# Shaping a minibinder against the protease Prp

Our target was Prp, the ribosomal processing cysteine protease of Furfurilactobacillus: MIKVDISRNAKRQPVRFVMTGHAGAGDYGEDIVCAAASVLAITTVNALDEIAGVHPTISSDDDNGGFLEVVINDRNQAAETILATFILGMTQVAQKYTQFVTISDGHIN

We started from this 84-residue minibinder: SEEAEVIEGFARNLYENLEPLLELVENAEGVSGESFKVPYEILDIEYNVFKRLKERLEGEGDLDYLDKVLDILKKIMKKLEEKS

Backbone model:
């Protein structure tokens, strides 16, 4: 199962997202499911850096079930557009495939 | 518009990340058709997200990479269907 956790500030702007979970090693179909679901997260990290120029703090670990943490330290309108696109895509995937992807949004604390 | 330019840049990056996914699918050896249904449907949801973004942004600039994203998603989905 892939889990996505979105943290927002008091203005409801995304300031952090965490993606955890991994298809088991050697599970053939799960690698494709994992890649299909995670391509948006990978693209978002790249776009925040390359297009928005906001250089998020990234922590990742592919061991122990996969882990990606992205902290947005600086903001501009391009970053907001990129993050909104990510959240839109992941929210719709999670709404249809609750056994494969879950999302928690608005997690301040 | 600024939004259209940002989305085109995102689409270029997404296209480049979808190319390895196409290769993964092309090289996948047969499992039951049920194993490929879930990734097919996930990609279909993503396709419709970007299709709606394209429709909202029509007339606001070139959307060449957004079109490329829609095309490669359909290509990956067709490959998954063929392996089902």
């Amino acid at each position: 199962m892939i889990k996505v956790d979105i943290s927002r500030n008091a203005k409801r702007q995304p300031v952090r997202f965490v993606m955890t979970g991994h298809a088991g090693a050697g599970d053939y179909g799960e690698d494709i499911v994992c890649a299909a679901a995670s391509v948006l997260a990978i693209t978002t990290v790249n776009a925040l850096d390359e297009i928005a120029g906001v250089h998020p703090t990234i922590s990742s670990d592919d061991d122990n079930g996969g882990f990606l943490e992205v902290v947005i330290n600086d903001r501009n309108q391009a970053a907001e557009t990129i993050l909104a696109t990510f959240i839109l895509g992941m929210t719709q995937v999670a709404q249809k495939y609750t056994q494969f992807v879950t999302i928690s949004d608005g997690h301040i604390n | 518009s600024e939004e259209a330019e940002v989305i085109e840049g995102f689409a270029r990056n997404l296209y480049e990340n979808l190319e390895p996914l196409l290769e993964l699918v092309e090289n996948a050896e047969g499992v039951s058709g049920e194993s490929f249904k879930v990734p097919y449907e996930i990609l279909d949801i993503e396709y419709n997200v970007f299709k709606r973004l394209k429709e909202r942004l029509e007339g606001e600039g070139d959307l060449d990479y957004l079109d490329k994203v829609l095309d490669i998603l359909k290509k990956i989905m067709k490959k998954l269907e063929e392996k089902s």

The site was mostly helical. The binder's first helix ran from target A78, T81 and I82, past T43 and V39, to I32. Its second helix covered target V33, A36 and L40 and reached across to V93 and Y97. Every structure and outcome here was computed, so what we say about binding is prediction, not measurement. We compared each mutant with the best design so far, the working design.

## I7N

Let's begin on the first helix, where I7, which rested against target T81, became asparagine. The modelled interaction got far weaker, and the binder could not be placed reliably. A polar amide was probably a poor replacement for a hydrophobic contact.

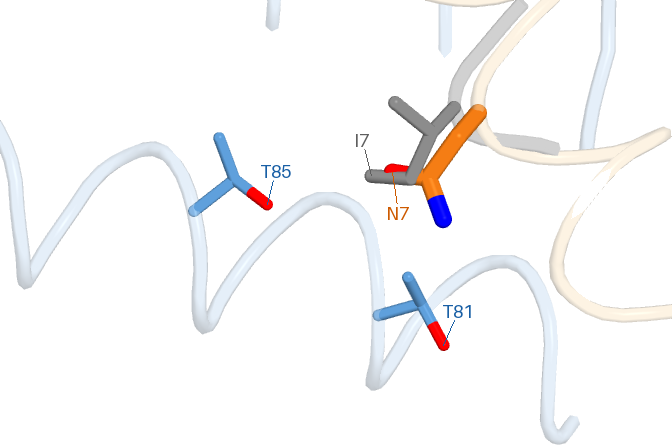
I7N near target T81 and T85, with the old side chain gray, the new one orange and target residues blue. These views use one predicted model apiece and draw its polar contacts as dashes; only those that persist from model to model count as bonds in the text.

## I45V

On the second helix, I45 touched target Q92, V93, K96 and Y97. Shortening it to valine left the prediction about level. V45 lost Y97 but held the other three, while binder V49 gained target G89 and Q92, perhaps compensating. The working design kept isoleucine.

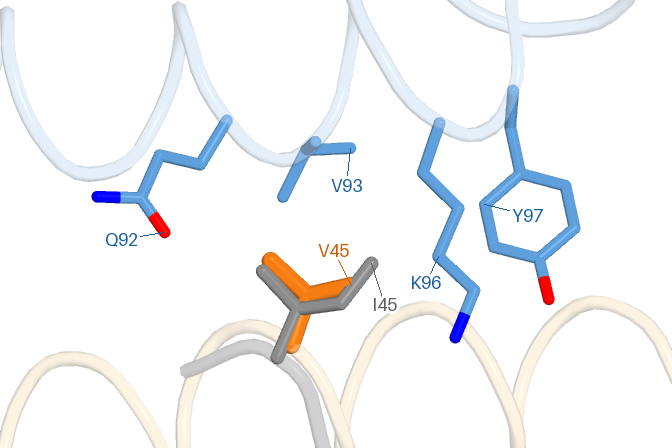
I45V against target Q92, V93, K96 and Y97.

## V25F

Binder V25, which lay against target I32, became phenylalanine. This mutant came out far behind in the prediction, with no dependable arrangement of the complex. The ring may have needed more room than was available.

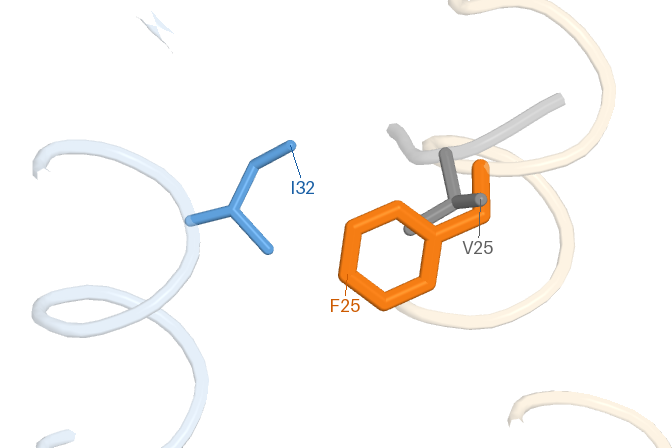
V25F beside target I32.

## G9M/V25Y/V31G

Here three substitutions came together. Binder G9 had grazed target I51, V25 had contacted I32, and loop residue V31 had brushed Y28. The combination was expected to hurt badly, and no trustworthy pose emerged. Bulk at position 25 was again a suspect, though either glycine change could have contributed.

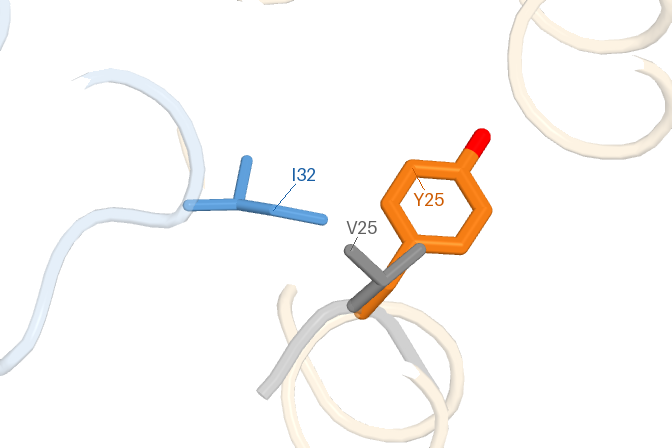
V25Y beside target I32.

## I7H/L14S/I45Y

This mutant changed I7, next to target T81; L14, against V39, L40 and T43; and I45, on the patch around V93. The modelled interaction weakened sharply, leaving the binder's placement uncertain. Three aliphatic contacts had been replaced at once, so we could not divide the blame.

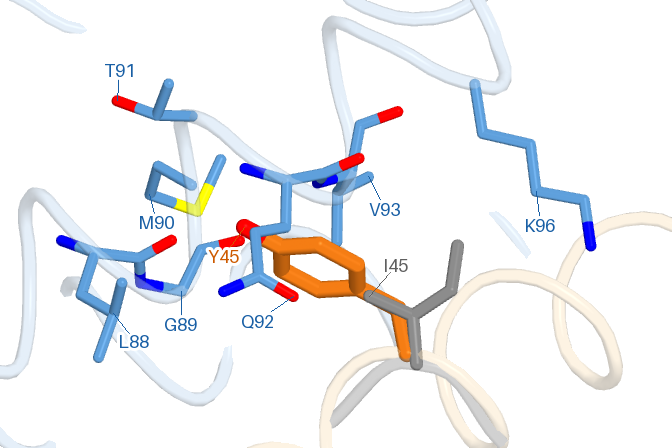
I45Y laid onto the earlier design's pose, near target L88, Q92, V93 and K96.

## L14R

What about changing L14 alone? Arginine took its place against target V39, L40 and T43. The mutant fell far behind in the prediction and had no reliable docking position. That largely nonpolar patch probably could not accommodate a long, charged side chain.

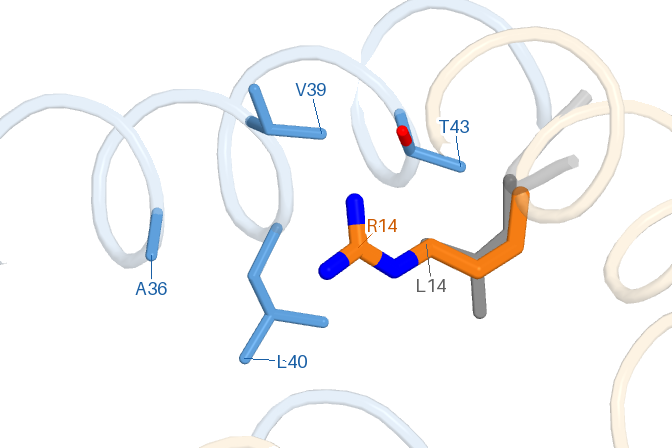
L14R among target A36, V39, L40 and T43.

## E3P/V6W/F10Q

Near the binder's N-terminus, E3 had skimmed target T81, V6 had met A78, T81 and I82, and F10 had spanned T43, A47, I82 and T85. Substituting proline, tryptophan and glutamine was expected to hurt greatly, and the complex could not be modelled with confidence. Helix distortion, crowding and loss of the phenyl ring were all plausible causes.

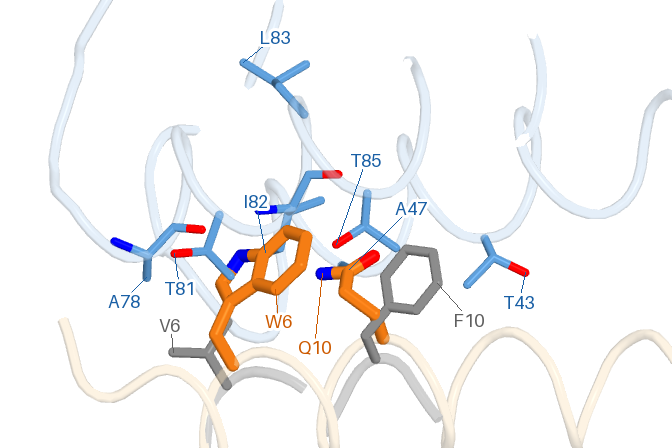
V6W and F10Q laid onto the earlier design's pose, near target T43, A78, I82 and T85.

## N13H

Binder N13, only loosely in contact with target T43, N46 and E50, became histidine. The modelled interaction got stronger. H13 settled against target N46, E50 and I51, suggesting that the ring covered surface the amide had left open, although contacts also shifted elsewhere. This became the working design.

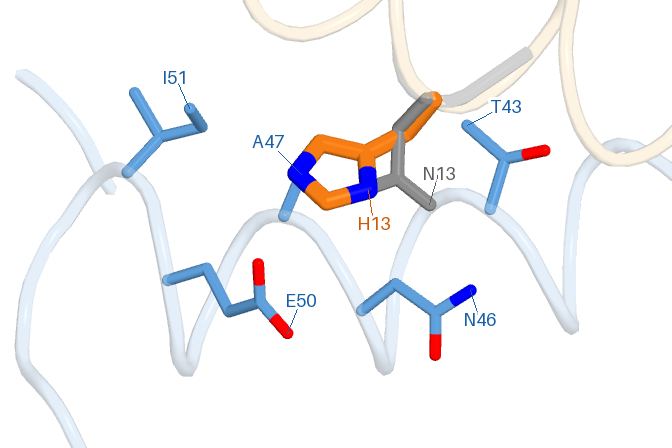
N13H near target T43, N46, E50 and I51.

## E41L

Binder E41 both leaned on target Y97 and hydrogen-bonded to it. With leucine there, the mutant came out far behind in the prediction. L41 still touched the tyrosine, but the hydrogen bond was gone, as were binder V49's contacts with target G89 and Q92. Nonpolar contact apparently could not replace that bond.

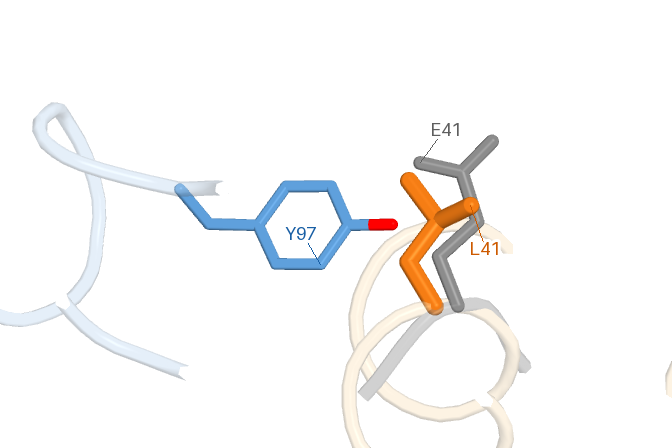
E41L beside target Y97.

## F10V

In the working design, F10 sat against target T43, T44, I82 and T85. Substituting valine made the modelled interaction weaker. V10 made only glancing contacts, and binder L14 lost target L40. The smaller side chain probably left the ring's space unfilled.

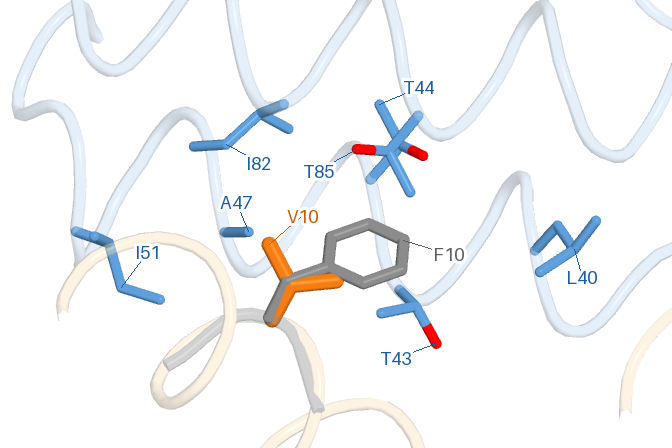
F10V among target T43, T44, A47, I82 and T85.

## E2M/L24M/E29K

Before these substitutions, binder E2 had no lasting partner, L24 touched target D31 and I32, and loop residue E29 grazed Y28. The trio came out ahead in the prediction. M2 reached target Q77, M24 added A35 to leucine's contacts, and K29 made no consistent contact. Either methionine, or the change in charge, could have been responsible. All three were carried forward.

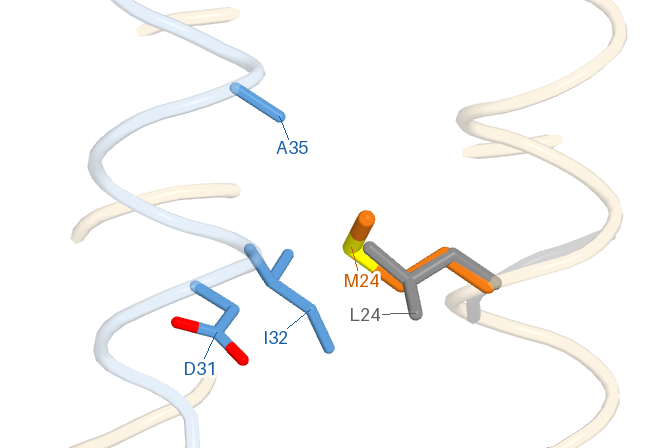
L24M beside target D31, I32 and A35.

## L14A/L21F/E41Q

Binder L14 had covered target V39, L40 and T43, L21 had hovered near I32, A35 and A36, and E41 had hydrogen-bonded to Y97. Changing all three made the modelled interaction much weaker. F21 made firmer contact with its neighbours, but A14 retained only T43 and Q41 let go of Y97. Those losses likely outweighed anything the ring offered.

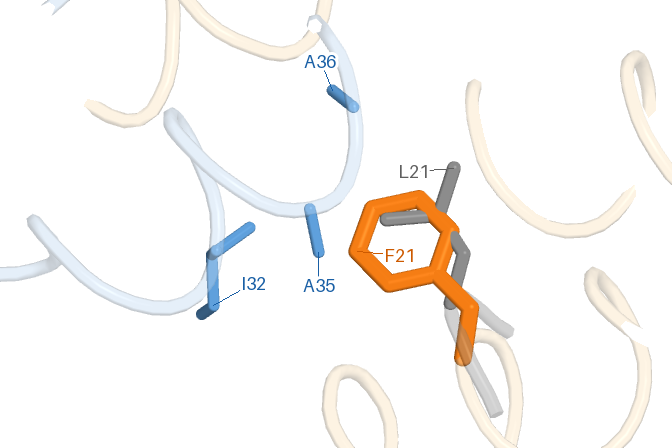
L21F near target I32, A35 and A36.

## M24I

Next, M24, which lay across target D31, I32 and A35, became isoleucine. This substitution was expected to hurt. I24 managed just a light touch on I32, presumably because the shorter, branched side chain lacked methionine's reach.

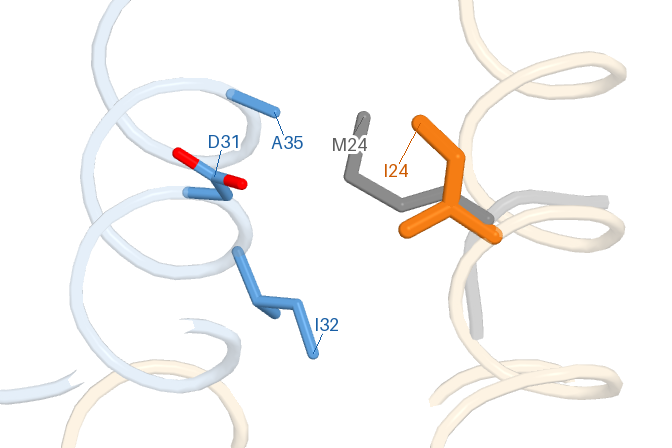
M24I beside target D31, I32 and A35.

## V25L

Binder V25, still against target I32, now became leucine. The mutant landed far behind in the prediction, without a credible pose. Every replacement tried here had been larger than valine, which suggested a tight space, though we had no reliable contacts to confirm it.

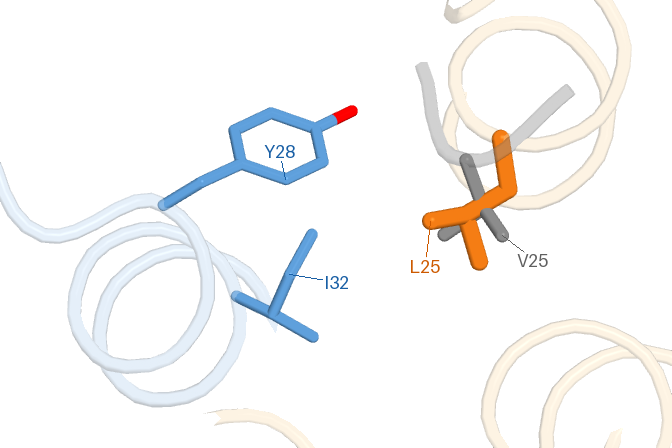
V25L near target Y28 and I32.

## F50Q

On the second helix, F50 bridged target L40 and T85. With glutamine in its place, the modelled interaction got far weaker. Q50 formed a hydrogen bond to target T43, but the binder shifted: M2 lost target Q77, and V6 lost A78 and T81. The ring had probably helped seat the whole binder.

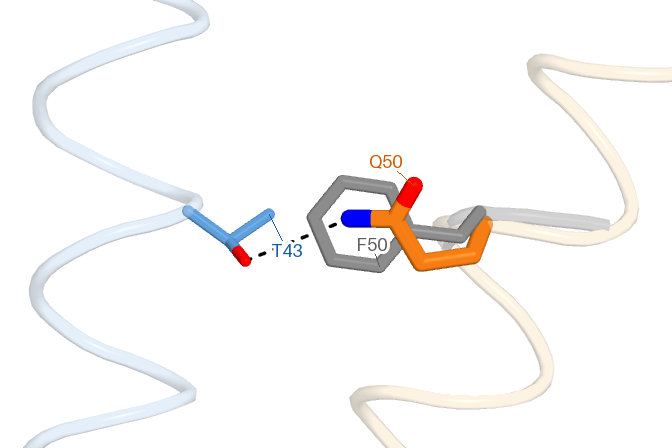
F50Q near target T43, with the old binder laid onto the new pose.

## S35T

Binder S35, in faint contact with target G29 and V33, became threonine. The prediction hardly moved. T35 merely brushed G29, so this peripheral position seemed indifferent to an extra methyl group. Serine stayed.

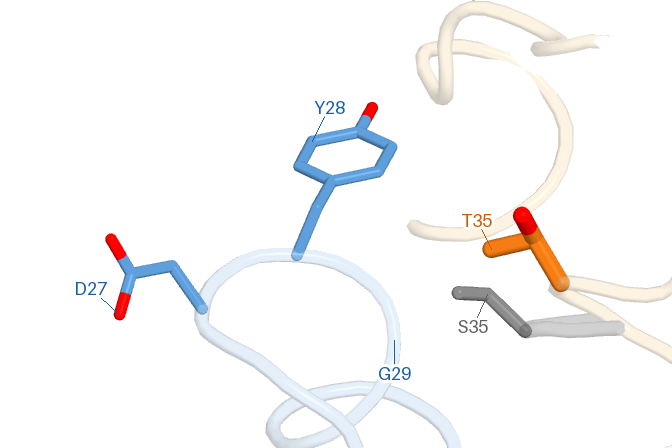
S35T near target D27, Y28 and G29.

## H13V

Binder H13, resting on target N46, E50 and I51, became valine. The substitution was expected to help, and it was kept. V13 held N46 and I51, gave up E50, and added T43 and A47. Binder R12 formed a salt bridge with target E50, although binder E16 also brought a like charge close to it. Histidine had made fuller contact than asparagine; compact valine perhaps fitted more snugly still, while freeing E50 to pair.

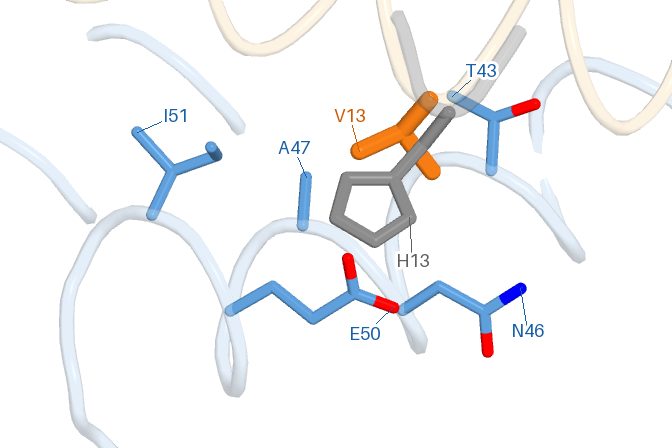
H13V among target T43, N46, A47, E50 and I51.

## What Prp asked of a binder

The best design carried E2M/N13V/L24M/E29K and came out far ahead of the start in the prediction, with a confidently modelled interface. Its sequence was: SMEAEVIEGFARVLYENLEPLLEMVENAKGVSGESFKVPYEILDIEYNVFKRLKERLEGEGDLDYLDKVLDILKKIMKKLEEKS

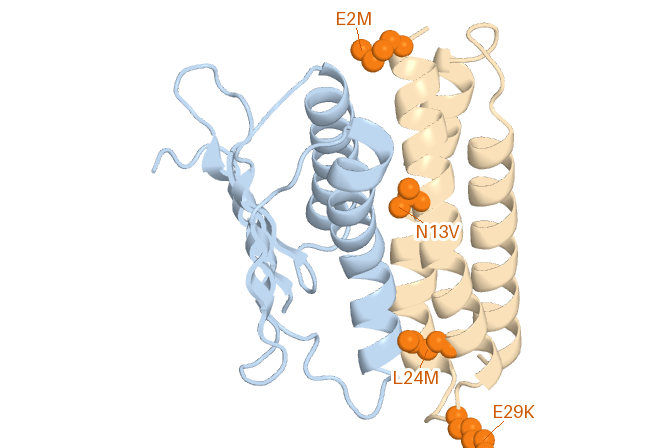
The final complex, with the target pale blue, the binder pale orange and side chains that differ from the start as orange spheres.

So what should we take away? The predictions favored a hydrophobic core on the binder: aliphatic I7 against target T81, L14 against V39, L40 and T43, and aromatic F10 and F50 around T85. Alongside it, they favored keeping binder E41's hydrogen bond to target Y97.

Around that core, they favored fit over size: valine at binder position 13 against target T43 and A47, valine at 25 against I32, and flexible methionine at 24 reaching A35. M2 and K29 were never tested alone. Position 45 accepted isoleucine or valine, and position 35 serine or threonine.

They argued against putting polar or charged groups into the core, shrinking F10, enlarging V25, or trading the bond to Y97 for nonpolar contact alone.